The target is a bacterial EthD domain-containing protein.

Target sequence: MIRVTILYPNEQGAWFDLGYYLDSHIPLALDRLGSAVKGVWVDHGIGAGSQGPRPPFFAMCHFLADSSEAYEKALDPHREELAQDIGNYTNVKPLIQFSEVRLSR

Starting minibinder sequence: SLENLSPENRELLEQARGIIEELSPEERRQLREIFREMLRNGGDAYSEAQIEAARGLSNEERRLRKIAMRIIAGFPWEDQEQAVRALIEMLEQ

The predicted pose of the binder on its target:
């Protein structure tokens, strides 16, 4: 199984509306992606530990999927709609990483 | 002080004034309380209690919180606390 991680960098001039993200964007994404998403985690950045109080990312979303191909196939019809919704909760360009799950407990 | 802010930061405060002048008296009171909350929580932080309250907030309250967030985000990080204090004073007039 794979995880898709969407990260929102905390940069000068950046803003992030976590309320809209949780109440509107994530529900929209889950509705559109349907059964291709096997799990979802949304994290709010609270710091960088010993590196400082300012988190490198405002937020992260992790989707669990069977494969990157299955995820991207489910996403493809909805890319424009989901991309257009980004401006409703942030001015940040998200970073996206696909990762293989190697350990889960 | 505001006099130590860059010309860009003074322009940002004037842009915020323009937005504030279009708000109703009740909206200005709510926005002032949002900025006071930001000072208590360290500027642009969202607490877990605020997240839960946001799910119960009206669309107008959500809009005002977004306005406050966007205004403050425009300032350099080191100037944001001073900017919030100036905006609270502006809203008390």
């Amino acid at each position: 199984m794979i995880r898709v991680t969407i990260l929102y960098p905390n940069e000068q001039g950046a803003w992030f509306d976590l309320g809209y993200y949780l109440d509107s964007h994530i529900p929209l994404a889950l509705d559109r992606l349907g059964s291709a998403v096997k799990g979802v985690w949304v994290d709010h950045g609270i710091g960088a530990g010993s590196q400082g109080p300012r988190p490198p990312f405002f937020a992260m979303c992790h989707f669990l999927a069977d494969s990157s191909e299955a995820y991207e196939k489910a996403l493809d019809p909805h890319r424009e709609e989901l991309a257009q919704d980004i401006g409703n909760y942030t001015n940040v360009k998200p970073l996206i990483q696909f990762s293989e799950v190697r350990l889960s407990r | 002080s505001l006099e130590n802010l860059s010309p860009e930061n003074r322009e940002l405060l004037e842009q915020a004034r323009g937005i504030i002048e279009e708000l109703s008296p009740e909206e200005r009171r709510q926005l002032r309380e949002i900025f006071r909350e930001m000072l208590r929580n360290g500027g642009d932080a969202y607490s877990e209690a605020q997240i839960e309250a946001a799910r119960g907030l009206s669309n107008e309250e959500r809009r005002l919180r977004k306005i406050a967030m966007r205004i403050i985000a425009g300032f350099p990080w080191e100037d944001q606390e001073q900017a919030v204090r100036a905006l609270i004073e502006m809203l008390e007039q």

All structures and binding changes here are computed, not measured, and reflect how a structure prediction rates each variant's interface.

## Design 1: position 46

The first mutation is Y to N at position 46, in a binder loop where the tyrosine only grazes target H44. Predicted affinity increases, and this design becomes the reference against which the next is compared.

N46 rests against target F58, and binder R55 gains contact with target L22. A smaller polar side chain may let the loop settle more comfortably than the bulky ring does.

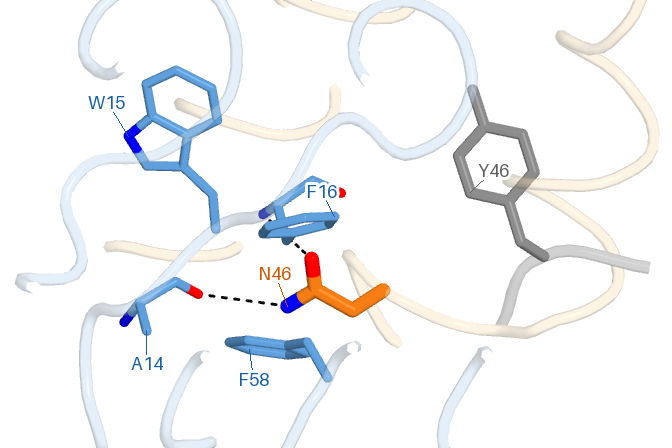
Y to N at position 46, with the old binder laid onto the new pose, the old side chain in gray, the new one in orange, and target A14, W15, F16 and F58 in blue. Throughout, dashed lines are the polar contacts of just the one model drawn; some don't hold up in repeat predictions, and the text doesn't count them.

## Design 2: positions 66 and 70

Two mutations arrive together in the binder's fourth helix: K to Q at position 66 and R to K at position 70. K66 forms a salt bridge with target D17 and a hydrogen bond to the backbone of target N88, while R70 lies against target W15. The pair ranks better, and both are carried forward in the new reference.

Q66 keeps the bond to N88, trades the salt bridge for a hydrogen bond to D17, and also reaches W15. K70 stays on W15. Elsewhere, binder R55 adds close contact with target D23, and binder M69 leaves target F16. The glutamine amide seems well suited to its polar partners, but neither mutation can be credited alone.

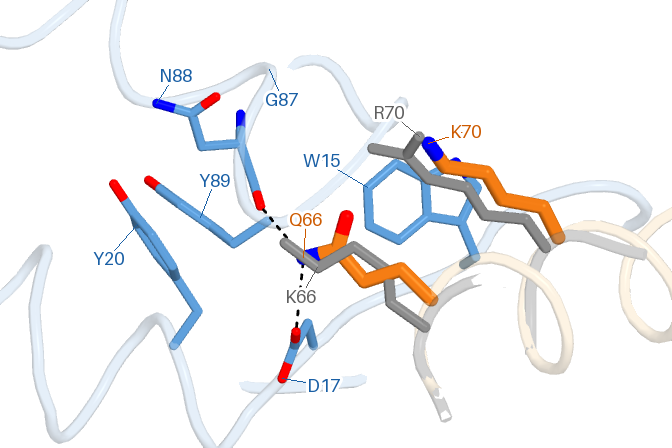
K to Q at position 66 and R to K at position 70, with target W15, D17, Y20 and N88 among the residues shown.

## Design 3: position 66

Q to F at position 66 replaces the glutamine that touches target W15 and hydrogen-bonds to target D17 and N88. The result is expected to be a much weaker binder, so Q66 stays.

F66 still lies against W15 and D17, but both hydrogen bonds are gone. New contacts from binder E48 to target H44 and binder M69 to target F16 do not compensate. The ring probably covers polar groups without offering them a partner.

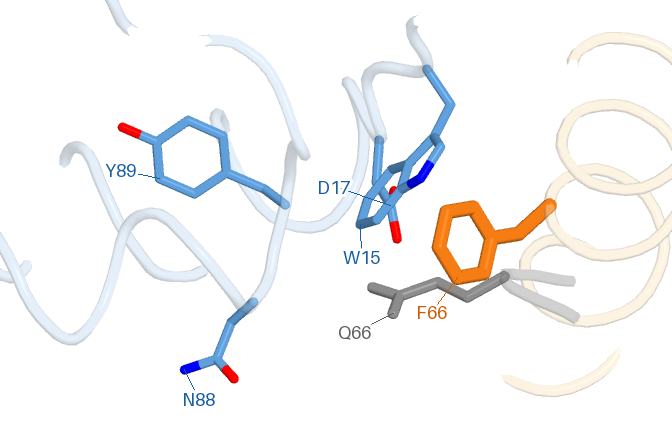
Q to F at position 66, beside target W15, D17, N88 and Y89.

## Design 4: position 66

Q to I at position 66 puts a branched aliphatic side chain in place of the same hydrogen-bonding glutamine. Predicted affinity decreases, and the reference is unchanged.

Of the glutamine's partners, I66 touches only target D17 and makes no hydrogen bond. Contacts also shift elsewhere, with binder R62 leaving target Y20 and binder N46 bonding to the backbone of target F16. Since both hydrophobic replacements rank below glutamine, hydrogen bonding is the likely requirement here.

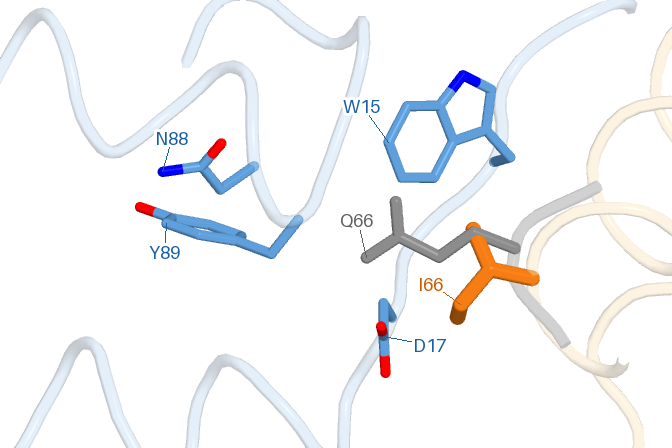
Q to I at position 66, with target W15, D17, N88 and Y89 drawn.

## Design 5: position 51

In the binder's third helix, I to K at position 51 changes a residue that sits against target L18 and H44. This design ranks worse and is set aside.

K51 keeps both neighbors and even adds a hydrogen bond to H44. Although a few other contacts appear, binder R55 and G56 lose some of their hold on target D23, and binder R62 loses target Y20. A long, charged side chain may fit poorly beside L18 and nudge the binder away from that target helix.

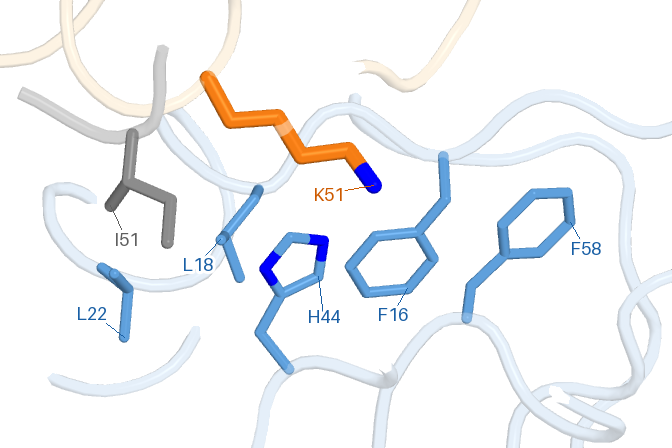
I to K at position 51, among target F16, L18, L22, H44 and F58.

## Design 6: position 62

R to I at position 62, in the fourth helix, replaces an arginine that leans on target Y20 and, in the starting design, forms a salt bridge with target D23. Predicted affinity falls sharply, so the reference keeps R62.

I62 has no lasting contact with the target, and binder R55 and G56 again give up contacts with D23. Isoleucine probably lacks both the reach and the charge to serve an aromatic ring and a nearby carboxylate.

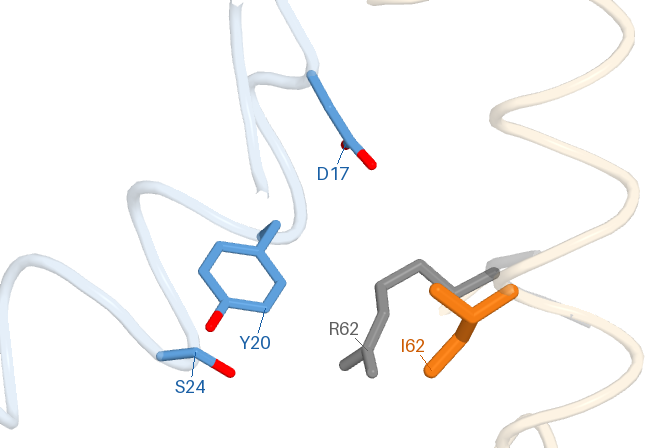
R to I at position 62, near target D17, Y20 and S24.

## Design 7: position 77

W to P at position 77 alters the fifth helix, where the tryptophan spreads across target loop residues E11, Q12 and R54. A weaker binder is expected, and the mutation is dropped.

P77 retains only R54, although a backbone hydrogen bond appears between binder A73 and target G13. The small proline ring cannot cover the same surface as the indole, which probably accounts for the decline.

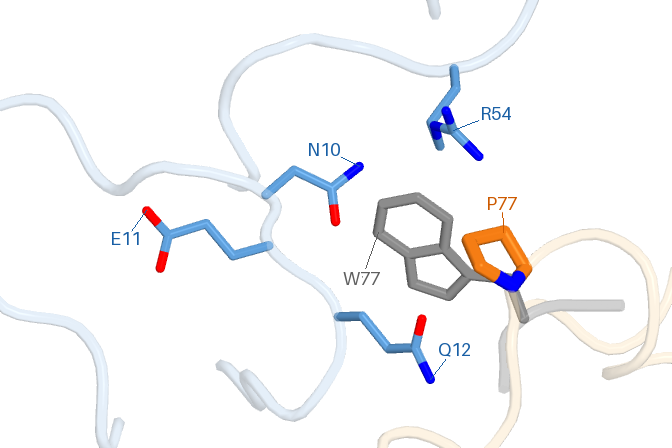
W to P at position 77, facing target N10, E11, Q12 and R54.

## Design 8: position 70

K to E at position 70 reverses the charge of a side chain resting on target W15. The design ranks far worse, and K70 is retained.

E70 still touches W15, and binder A73 gains a backbone hydrogen bond to target G13, so lost contacts do not explain the result. Charge is the likelier cause. Lysine and arginine can both interact favorably with an electron-rich indole face, whereas glutamate cannot, and it may also be repelled by acidic residues in the same target loop.

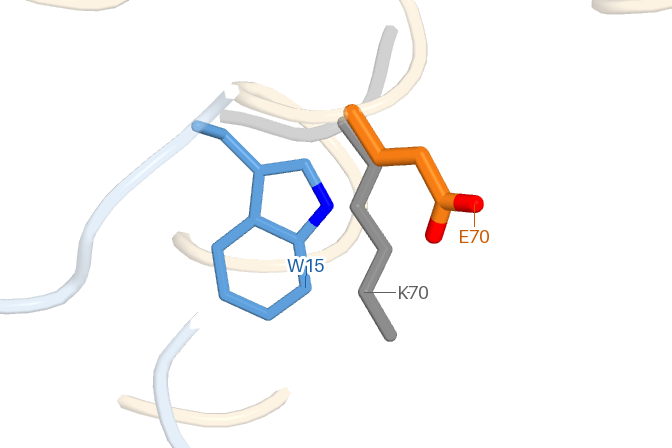
K to E at position 70, next to target W15.

## Design 9: position 69

M to Q at position 69 changes a fourth-helix residue that lies along target D17. Predicted affinity goes down, leaving the reference as it is.

Q69 only brushes target W15, F16 and D17. Farther away, binder R55 loses its contacts with target L22 and D23, including the salt bridge. The flexible, nonpolar methionine may seat the helix against this loop better than an amide of similar length.

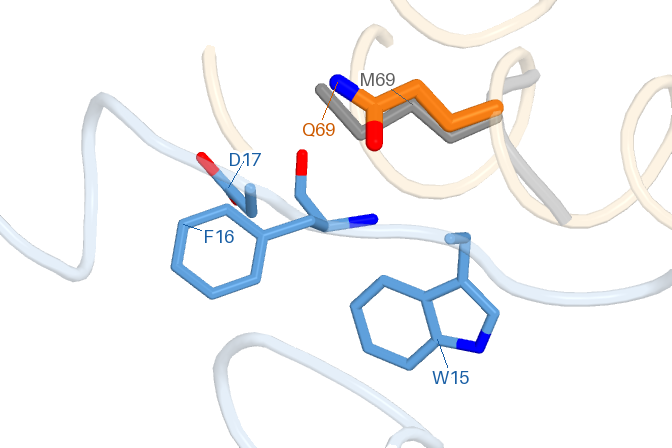
M to Q at position 69, alongside target W15, F16 and D17.

## Design 10: position 46

N to T at position 46 revisits the binder loop, where the asparagine in the current reference makes only glancing contact with target H44. Predicted affinity is essentially unchanged, and N46 stays.

T46 makes no consistent target contact, while binder W77 picks up target N10. Because threonine does about as well as asparagine, the gain in design 1 may owe more to removing tyrosine than to any particular asparagine interaction.

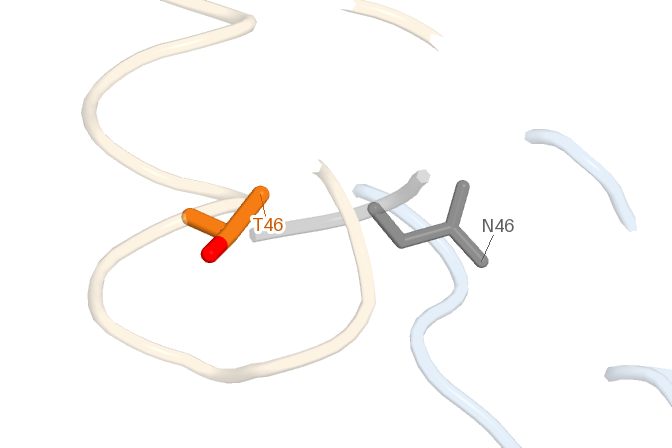
N to T at position 46, with the old binder laid onto the new pose and no target residue close enough to draw.

## Design 11: position 51

I to V at position 51 trims one carbon from the side chain that meets target L18 and H44. This design is expected to be a stronger binder and takes over as the reference.

V51 touches the same residues, so the contacts alone do not account for the gain. Together with the lysine result, it suggests a snug site that prefers a compact hydrophobic group.

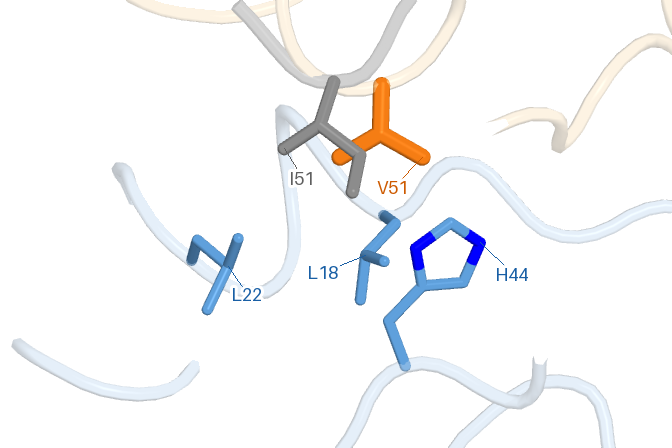
I to V at position 51, beside target L18, L22 and H44.

## Design 12: position 65

R to H at position 65 changes a fourth-helix residue that has no persistent contact with the target. The design ranks better, and H65 joins the reference.

The histidine does not engage the target either. Any benefit is presumably indirect, and the contacts do not reveal its source.

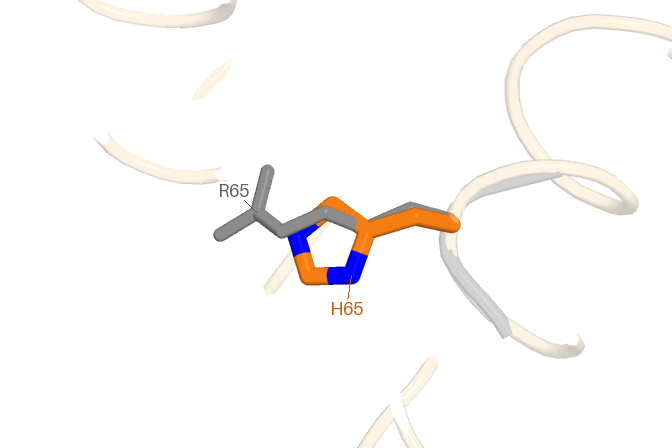
R to H at position 65, with no target residue near enough to show.

## Design 13: position 55

R to Q at position 55 replaces a loop arginine that lies against target L22 and D23 and forms a salt bridge with the latter. Predicted affinity decreases steeply, so R55 remains.

Q55 keeps L22 but loses D23 entirely. Shorter and uncharged, glutamine cannot make the ion pair, which is probably one of the main anchors of this interface.

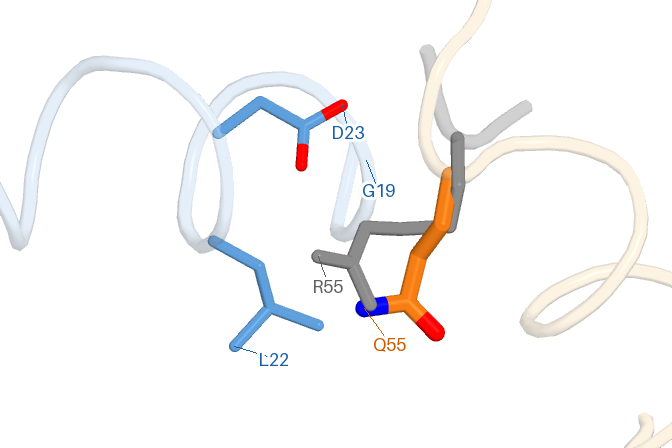
R to Q at position 55, with target G19, L22 and D23.

## Design 14: position 72

I to V at position 72 shortens a fourth-helix side chain that makes no regular target contact. The design ranks about level with the reference and is not carried forward.

V72 also stays clear of the target. A conservative change outside the contact surface seems to be tolerated without adding anything.

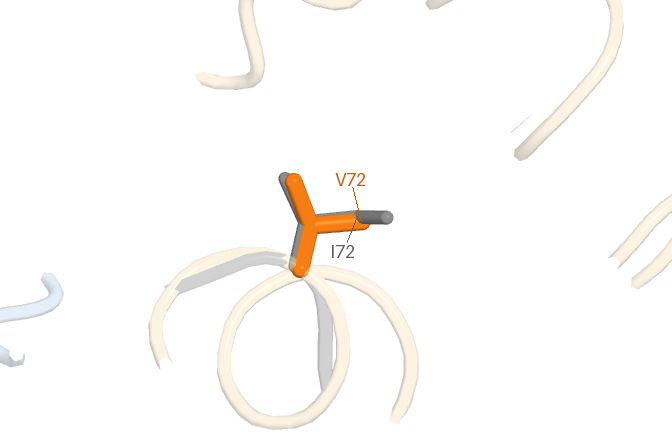
I to V at position 72, where no target residue is close enough to appear.

## Design 15: position 73

A to L at position 73 enlarges a fourth-helix residue whose methyl group sits against target W15. This variant is expected to be a far weaker binder, and the alanine is kept.

The prediction no longer places the binder with confidence, so no new contacts can be described. The helix probably approaches the target so closely here that leucine has no room.

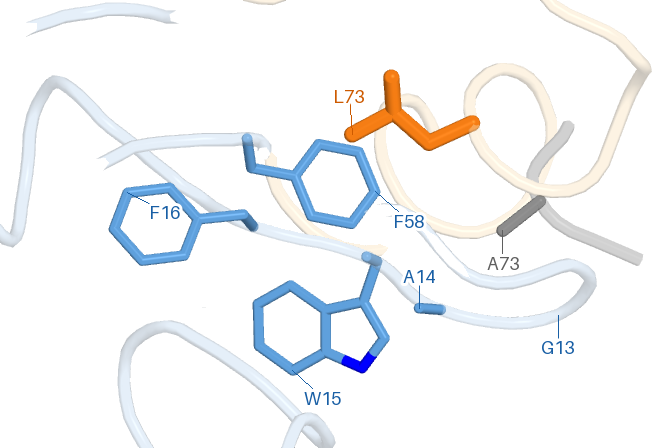
A to L at position 73, with target G13, A14, W15, F16 and F58 drawn.

## Design 16: position 74

G to L at position 74 adds a side chain at the next position in the helix, where glycine has no stable target contact. The design ranks worse, and G74 is preserved.

L74 just skims target Q12, while binder W77 loses its hold on target E11 and Q12. The added bulk, or the loss of glycine's backbone freedom, may shift the tryptophan out of place.

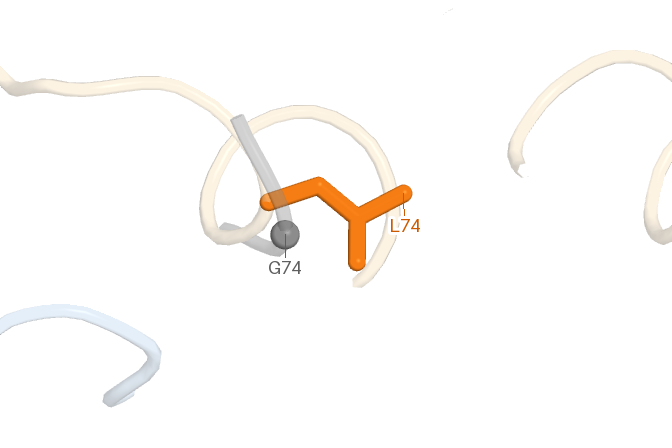
G to L at position 74, with no target residue within drawing range.

## The resulting binder

Design 12 is the best overall. It ranks far better than the starting design and has a confidently predicted interface. It carries Y to N at position 46, I to V at position 51, R to H at position 65, K to Q at position 66 and R to K at position 70.

Final sequence: SLENLSPENRELLEQARGIIEELSPEERRQLREIFREMLRNGGDANSEAQVEAARGLSNEERRLHQIAMKIIAGFPWEDQEQAVRALIEMLEQ

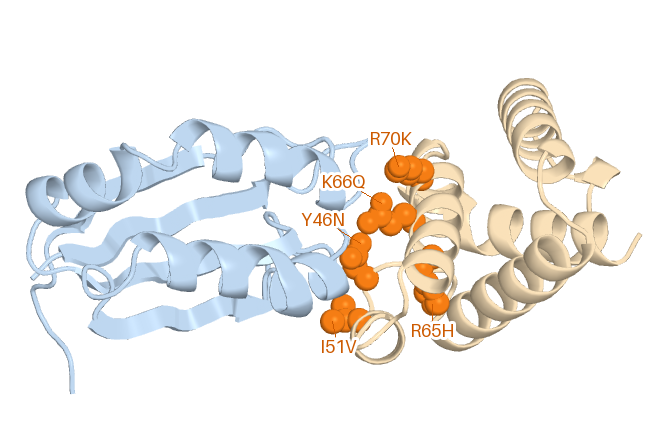
The whole final complex, with the target in pale blue, the binder in pale orange and the side chains that differ from the start as orange spheres.

## What the target wants

At the target helix bearing Y20, L22 and D23, the predictions favor long, positively charged side chains. Binder R55 and R62 both form salt bridges with D23 in the final model, supported by a backbone hydrogen bond from binder G56. Nearby, target L18 and H44 suit a small hydrophobe such as valine at binder position 51. A small polar residue, asparagine or threonine, serves at position 46.

Along the target loop containing W15 and D17, the preferred binder has glutamine at position 66, bonding to D17 and the target N88 backbone, and methionine at position 69. Against W15 it has a positive charge at position 70 and an alanine at position 73. Binder W77 supplies a broad aromatic surface for target E11, Q12 and R54. Histidine is favored over arginine at position 65, for reasons that remain unclear.

The predictions argue against giving up either anchoring arginine or shrinking W77. They also disfavor a hydrophobe at position 66, a negative charge at 70, lysine at 51, glutamine at 69 and added bulk at 73 or 74.